Student: The target is a winged helix DNA-binding domain-containing protein from Brevundimonas.

Target sequence: MTAEPSVDPAFSHRLRTGVMAYLSTAEAADFTELALALAAPNNSLSSHLTRLETAGYIELRRGFLGRKPRTRVVLTVTGRAAWERYLGALG

Starting nanobody: EVQLVESGGGLVQAGESLRLSCAASGSVSSFVYSGWYRQPPGKQREGVAAIFSPGIINYAESVKGRFAISKANAKNTVYLQMNSLRPEDTAVYYCKVIQRKRSYWGQGTQVTVSS

This is the structural model for those sequences.
């Protein structure tokens, strides 16, 4: 059996692949929505989102909904392409 | 267009197990997201477990090691196996699935764990 090529380091953690899987369907989500959907602690999710943002796979759009702070997490074109390559390598 | 029905809830003693089922019917195709949420009495709904295509699974820290999410694609059913139940697991449990960018929710099933 031929070994797979090295997998994208951004996808070496279940929470980051969960974020990408969710966004591949939704395209964008509020931080709170993602945390609930992934059953993830806020500080852990925030750390992993930063790593995905550094890779260029998501954008974090900080703003307000009314007077409340709101962070919207948006899948980038580069991130969608990287996710689709990852899924293809899995098989 | 998709209907979800949860079952398997009930009253149990602490330390016992339950298995929840969420059966999908209607115009069902493959789900890219299946998740379980719960709403404890007087509290906000919280995420419990999620399974994503192609099989990525995440759990809330409070249930890790005790609960297991799974799905049977041939039956269009999502399961939550709940072991070592505690009184703080008492809640209404809801399933949620996403198909073709639309979210569908079940009606909820009550789980009550007495000490």

Tutor: Every structure and binding outcome here comes from computation, and none is measured.

Student: Numbering sequentially along each chain, the first trial gives the nanobody isoleucine in place of Ala50, lysine in place of Pro54 and tyrosine in place of Lys96. Can it out-bind the starting design?

Tutor: No, it is predicted to fall short. In the starting design, Ala50 and Pro54 of CDR2 graze the target's Ala37 and rest on its Leu87, respectively, while Lys96 of CDR3 brushes its Tyr22. The variant has no reliable pose. Crowding, or a charge beside leucine, could be responsible, but the mutations can't be separated.

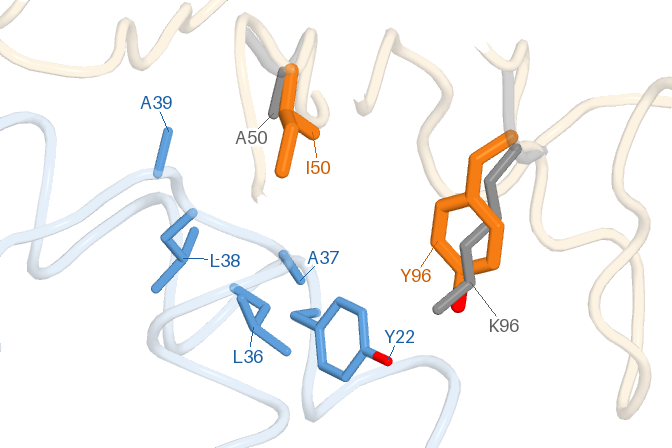
Tyrosine in place of Lys96 and isoleucine in place of Ala50, overlaid on the earlier pose near target Tyr22 and Ala37, with old side chains gray, new ones orange and target residues blue. Here and below, any dashes link polar atoms that lie close in one sampled model; only those that persist from model to model count as bonds in the text.

Student: Would I regret phenylalanine in place of Tyr59?

Tutor: Not really; predicted binding is about the same. Either ring at this CDR2 position only skims Ala39, in a target loop, so the hydroxyl seems dispensable. The starting design remains the incumbent, our best so far.

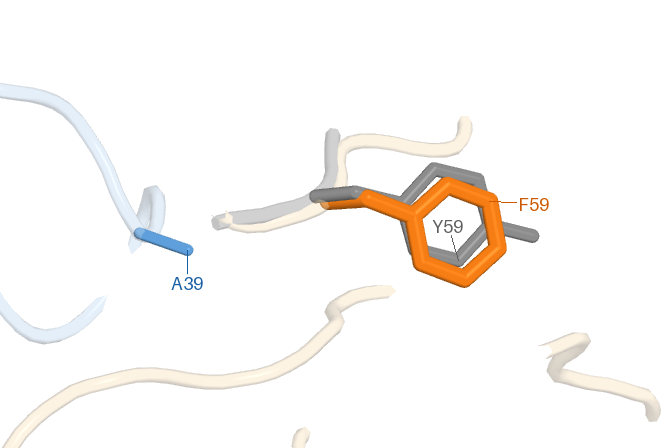
Phenylalanine in place of Tyr59, beside target Ala39.

Student: Does glycine in place of Asn58 weaken or strengthen binding?

Tutor: It weakens predicted binding. Asn58, in CDR2, lightly touches the target's Arg14, Leu15, Gly18 and Leu38, and with glycine the complex can't be modelled with confidence. Removing the side chain may sacrifice a useful fit while making the backbone floppier.

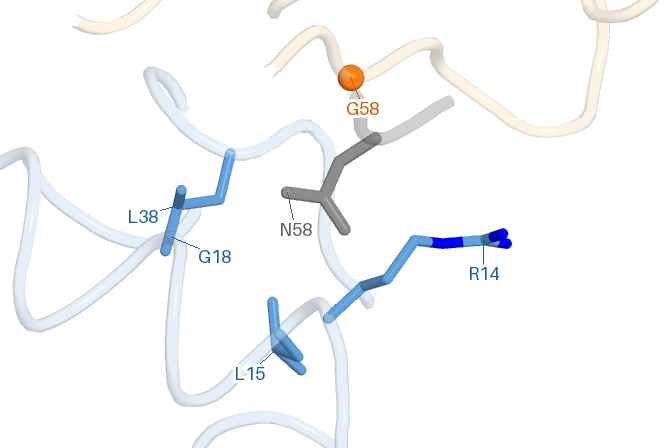
Glycine in place of Asn58, with target Arg14, Leu15, Gly18 and Leu38.

Student: Take phenylalanine in place of Tyr33, aspartate in place of Ala50 and valine in place of Ile56. Is affinity enhanced?

Tutor: No, predicted affinity is diminished. Tyr33, in CDR1, lies against the target's Tyr22 and Ala37 and hydrogen-bonds to the Ala37 backbone. Ile56, in CDR2, meets the target's Thr17 and Trp83. Phenylalanine lacks tyrosine's hydroxyl, valine has less reach, and aspartate brings a charge near Ala37. Any of these might matter, and no dependable pose emerges to tell us which.

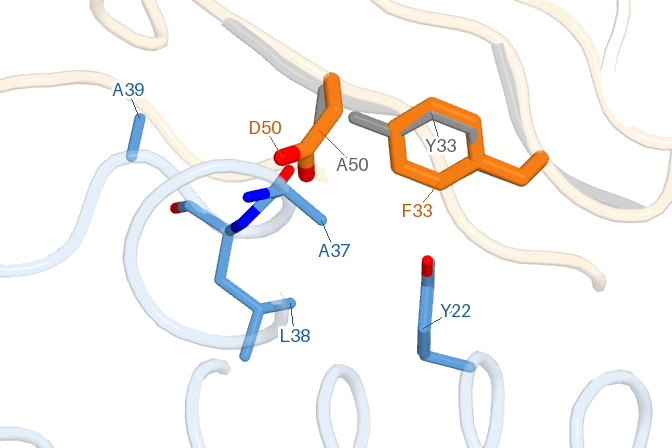
Phenylalanine in place of Tyr33 and aspartate in place of Ala50, overlaid on the earlier pose near target Tyr22 and Ala37.

Student: Is histidine in place of Phe52 a favourable mutation?

Tutor: Yes, strongly favourable in the prediction, and it becomes the incumbent. Phe52, in CDR2, covers the target's Gly18, Ala21, Tyr22 and Leu38. Histidine keeps the helical patch of Gly18, Ala21 and Tyr22 but leaves Leu38. The binder's Asn58 now settles against Leu38 and hydrogen-bonds to the backbone of target Arg14, while Ile98 in CDR3 loses contact with target Thr25. I infer that the smaller ring lets CDR2 seat more closely.

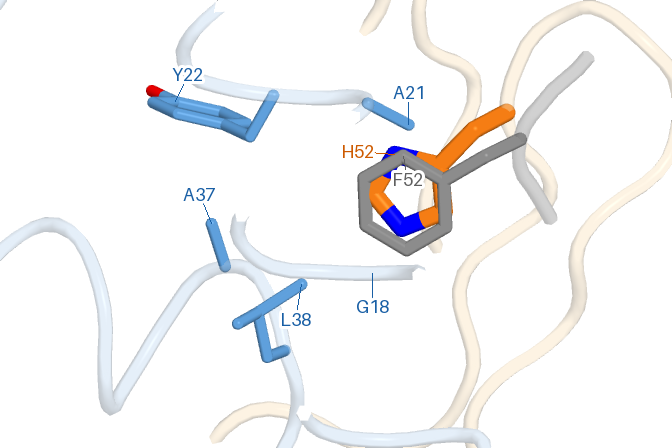
Histidine in place of Phe52, with target Gly18, Ala21, Tyr22 and Leu38.

Student: Can a variant with methionine in place of Tyr33, phenylalanine in place of His52 and threonine in place of Lys101 out-bind that incumbent?

Tutor: No, it is predicted to fall far short, and its placement is uncertain. It undoes the histidine substitution and removes the tyrosine that bonds to target Ala37. Lys101, in CDR3, only grazes the target's Thr25 and Glu27 in this incumbent, though threonine does forfeit a charge complementary to glutamate. The blame can't be apportioned.

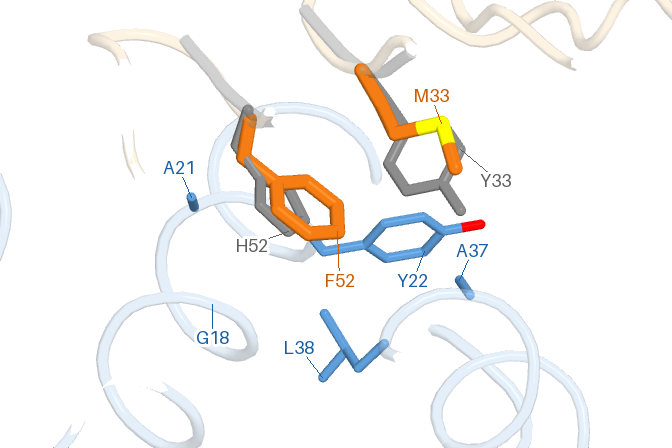
Phenylalanine in place of His52 and methionine in place of Tyr33, overlaid on the earlier pose near target Gly18, Tyr22 and Ala37.

Student: Is tyrosine in place of Pro54 something I'd regret?

Tutor: No, it improves predicted binding and is carried forward alongside His52. Proline and tyrosine both rest on Leu87, in a target helix. Tyrosine may cover that leucine better or change how CDR2 bends, but the contact partner is the same, so the reason is unsettled.

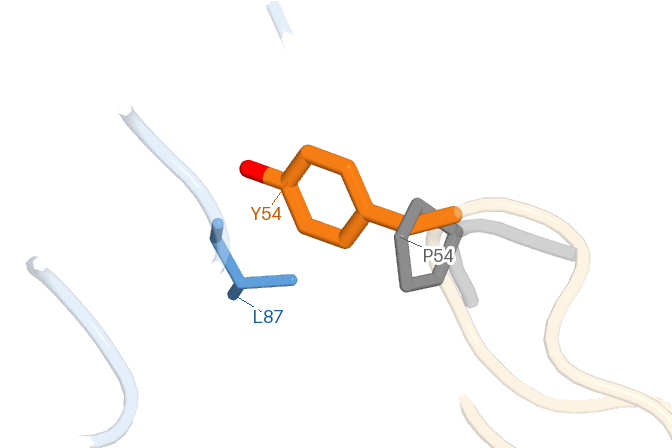
Tyrosine in place of Pro54, beside target Leu87.

Student: What about isoleucine in place of Val28, phenylalanine in place of Ser53 and histidine in place of Gln99? Weaker or stronger?

Tutor: Weaker, by prediction. These positions lie in CDR1, CDR2 and CDR3, respectively, and none touches the target consistently before or after. The contacts don't explain the loss, although an effect on loop shape is possible.

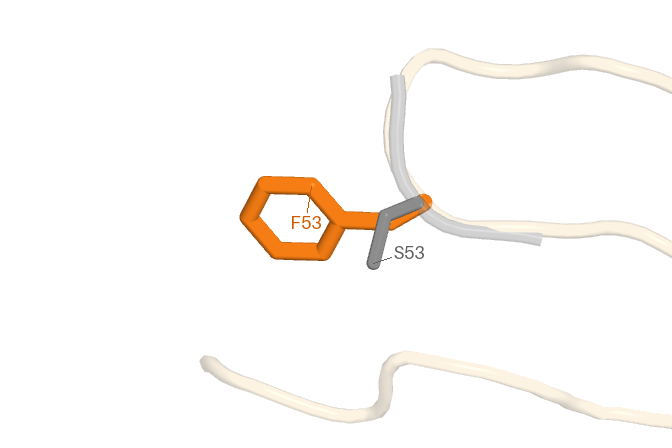
Phenylalanine in place of Ser53, with no target residue close enough to draw.

Student: Does proline in place of Tyr33 enhance affinity over the incumbent?

Tutor: No, computed affinity is greatly diminished, with no trustworthy pose. This trial tests the position alone. Proline can't reproduce the aromatic contact with target Tyr22 or reach out to hydrogen-bond with the Ala37 backbone, and it may also distort CDR1.

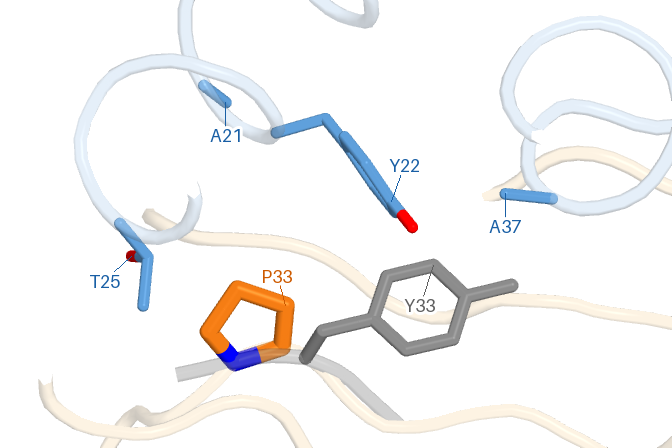
Proline in place of Tyr33, with target Ala21, Tyr22, Thr25 and Ala37.

Student: Is glycine in place of Ile56 favourable?

Tutor: No, the prediction is very unfavourable. Isoleucine fits against the target's Thr17 and Trp83, whereas glycine makes no lasting contact. The binder's Asn58 also loses its hydrogen bond to Arg14. His52 picks up target Leu38 and Lys101 picks up target Thr25, but these don't compensate. The branched hydrophobic side chain probably both buries surface and holds CDR2 in position.

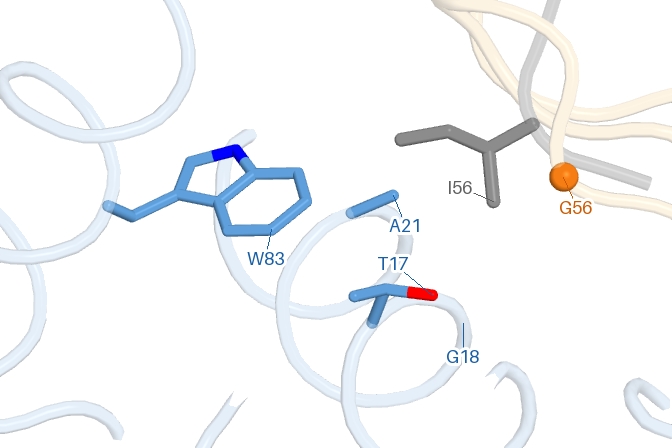
Glycine in place of Ile56, with target Thr17, Gly18, Ala21 and Trp83.

Student: Can asparagine in place of Val32 out-bind the incumbent?

Tutor: No, they roughly tie in the prediction, so the incumbent stays. Both side chains at this CDR1 position lean on target Thr25, whose methyl and hydroxyl can suit nonpolar or polar neighbours. A hydrogen bond that the incumbent makes from Lys96 to target Tyr22 disappears, with no evident net cost.

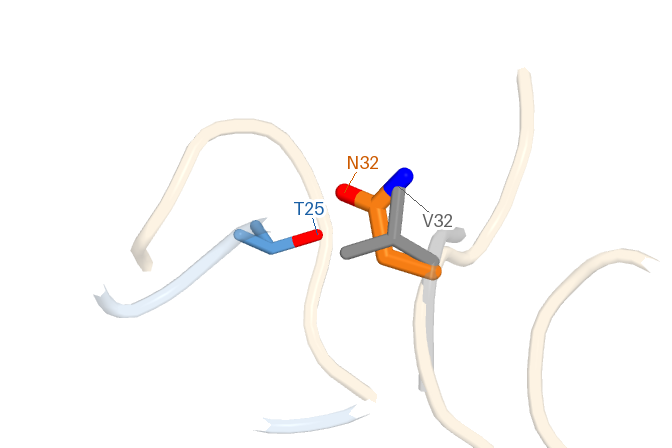
Asparagine in place of Val32, beside target Thr25.

Student: Would I regret combining phenylalanine in place of His52, phenylalanine in place of Ser53 and leucine in place of Tyr54?

Tutor: Probably; predicted binding gets much worse, and no convincing pose is found. The variant gives up the histidine against the target's Gly18, Ala21 and Tyr22 and the tyrosine against Leu87, and adds bulk between them where serine has no steady partner. Losing earlier gains is a plausible cause, though no mutation is isolated.

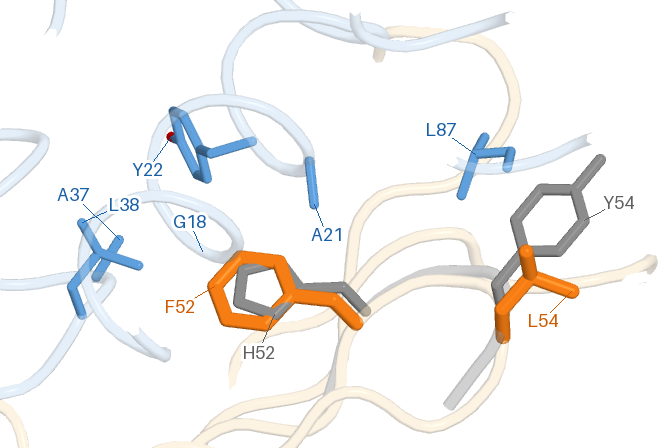
Phenylalanine in place of His52 and leucine in place of Tyr54, with target residues including Gly18, Tyr22 and Leu87.

Student: Does phenylalanine in place of Tyr54, on its own, weaken or strengthen binding?

Tutor: It weakens predicted binding sharply. Phenylalanine still rests on target Leu87, so the contacts don't account for the drop. Only the hydroxyl is missing, which suggests that a ring of this size needs its polar tip here, perhaps to face water. No hydrogen bond from it to the target is apparent.

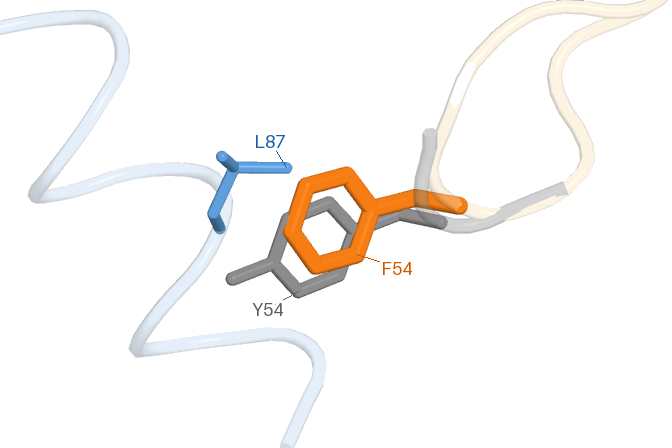
Phenylalanine in place of Tyr54, beside target Leu87.

Student: Do isoleucine in place of Val28, histidine in place of Val32 and isoleucine in place of Tyr59 together enhance affinity?

Tutor: Yes, predicted affinity is enhanced, and all three enter the incumbent. Position 28 still has no steady contact, His32 lies on target Thr25 as valine does, and Ile59 skims target Ala39 as tyrosine does. The bond from Lys96 to target Tyr22 is lost here too. These contacts don't explain the gain, and no single mutation can take the credit.

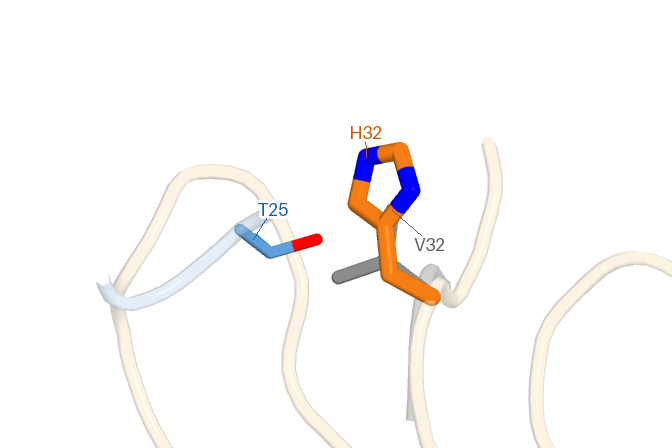
Histidine in place of Val32, beside target Thr25.

Student: Is serine in place of Asn58 a favourable change?

Tutor: No, it is computed to be highly unfavourable. Serine keeps the contact with target Leu38 but loses the hydrogen bond to the Arg14 backbone, and the binder's His52 slips off target Gly18. Serine is polar too, but probably too short. Together with the glycine trial, this suggests that asparagine's reach helps seat CDR2.

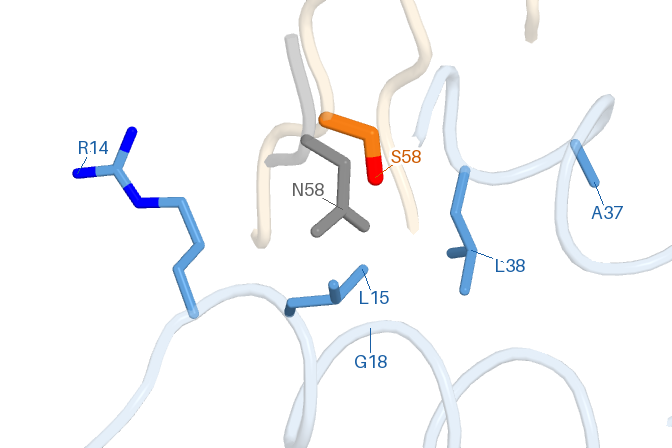
Serine in place of Asn58, with target Arg14, Leu15, Gly18 and Leu38.

Student: Can valine in place of Ile57 out-bind the incumbent?

Tutor: No, the prediction is about level, and Ile57 stays. Either residue at this CDR2 position only brushes target Arg14, so trimming a carbon seems to matter little.

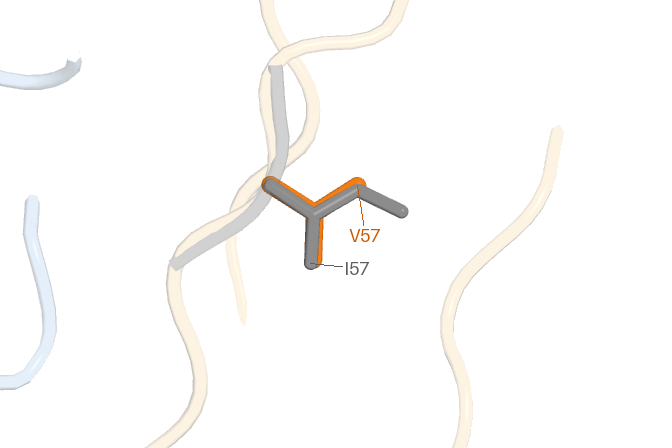
Valine in place of Ile57, with no target residue close enough to draw.

Student: Which design is best overall?

Tutor: The one carrying Ile28, His32, His52, Tyr54 and Ile59. It is predicted to bind far better than the start, with a confidently modelled interface.

Final sequence: EVQLVESGGGLVQAGESLRLSCAASGSISSFHYSGWYRQPPGKQREGVAAIHSYGIINIAESVKGRFAISKANAKNTVYLQMNSLRPEDTAVYYCKVIQRKRSYWGQGTQVTVSS

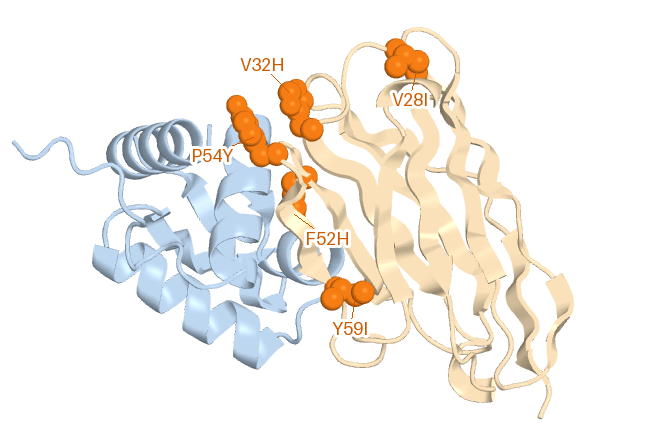
The final complex, with the target pale blue, the binder pale orange and side chains that differ from the start as orange spheres.

Student: What does this target want from a binder?

Tutor: The predictions favor a closely fitted CDR2 on a mostly helical surface. That means compact histidine at 52 over the target's Gly18, Ala21 and Tyr22, tyrosine at 54 on Leu87, and hydrophobic isoleucine at 56 against Thr17 and Trp83. At 58 they favor asparagine, which touches Leu38 and reaches the Arg14 backbone. In CDR1 they favor keeping Tyr33, with its ring on target Tyr22 and its hydrogen bond to the Ala37 backbone.

In the final model, framework Tyr37 also meets the target's Leu36 and Ala37, Ile98 meets its Tyr22, and Lys101 forms a salt bridge with its Glu27, though none of these binder residues is tested alone. Positions 32, 57 and 59 tolerate the substitutions tried.

The predictions argue against phenylalanine at 52 or 54, proline at 33, glycine at 56, and shortening Asn58. Even a conservative swap can be costly in the model while its contacts look intact.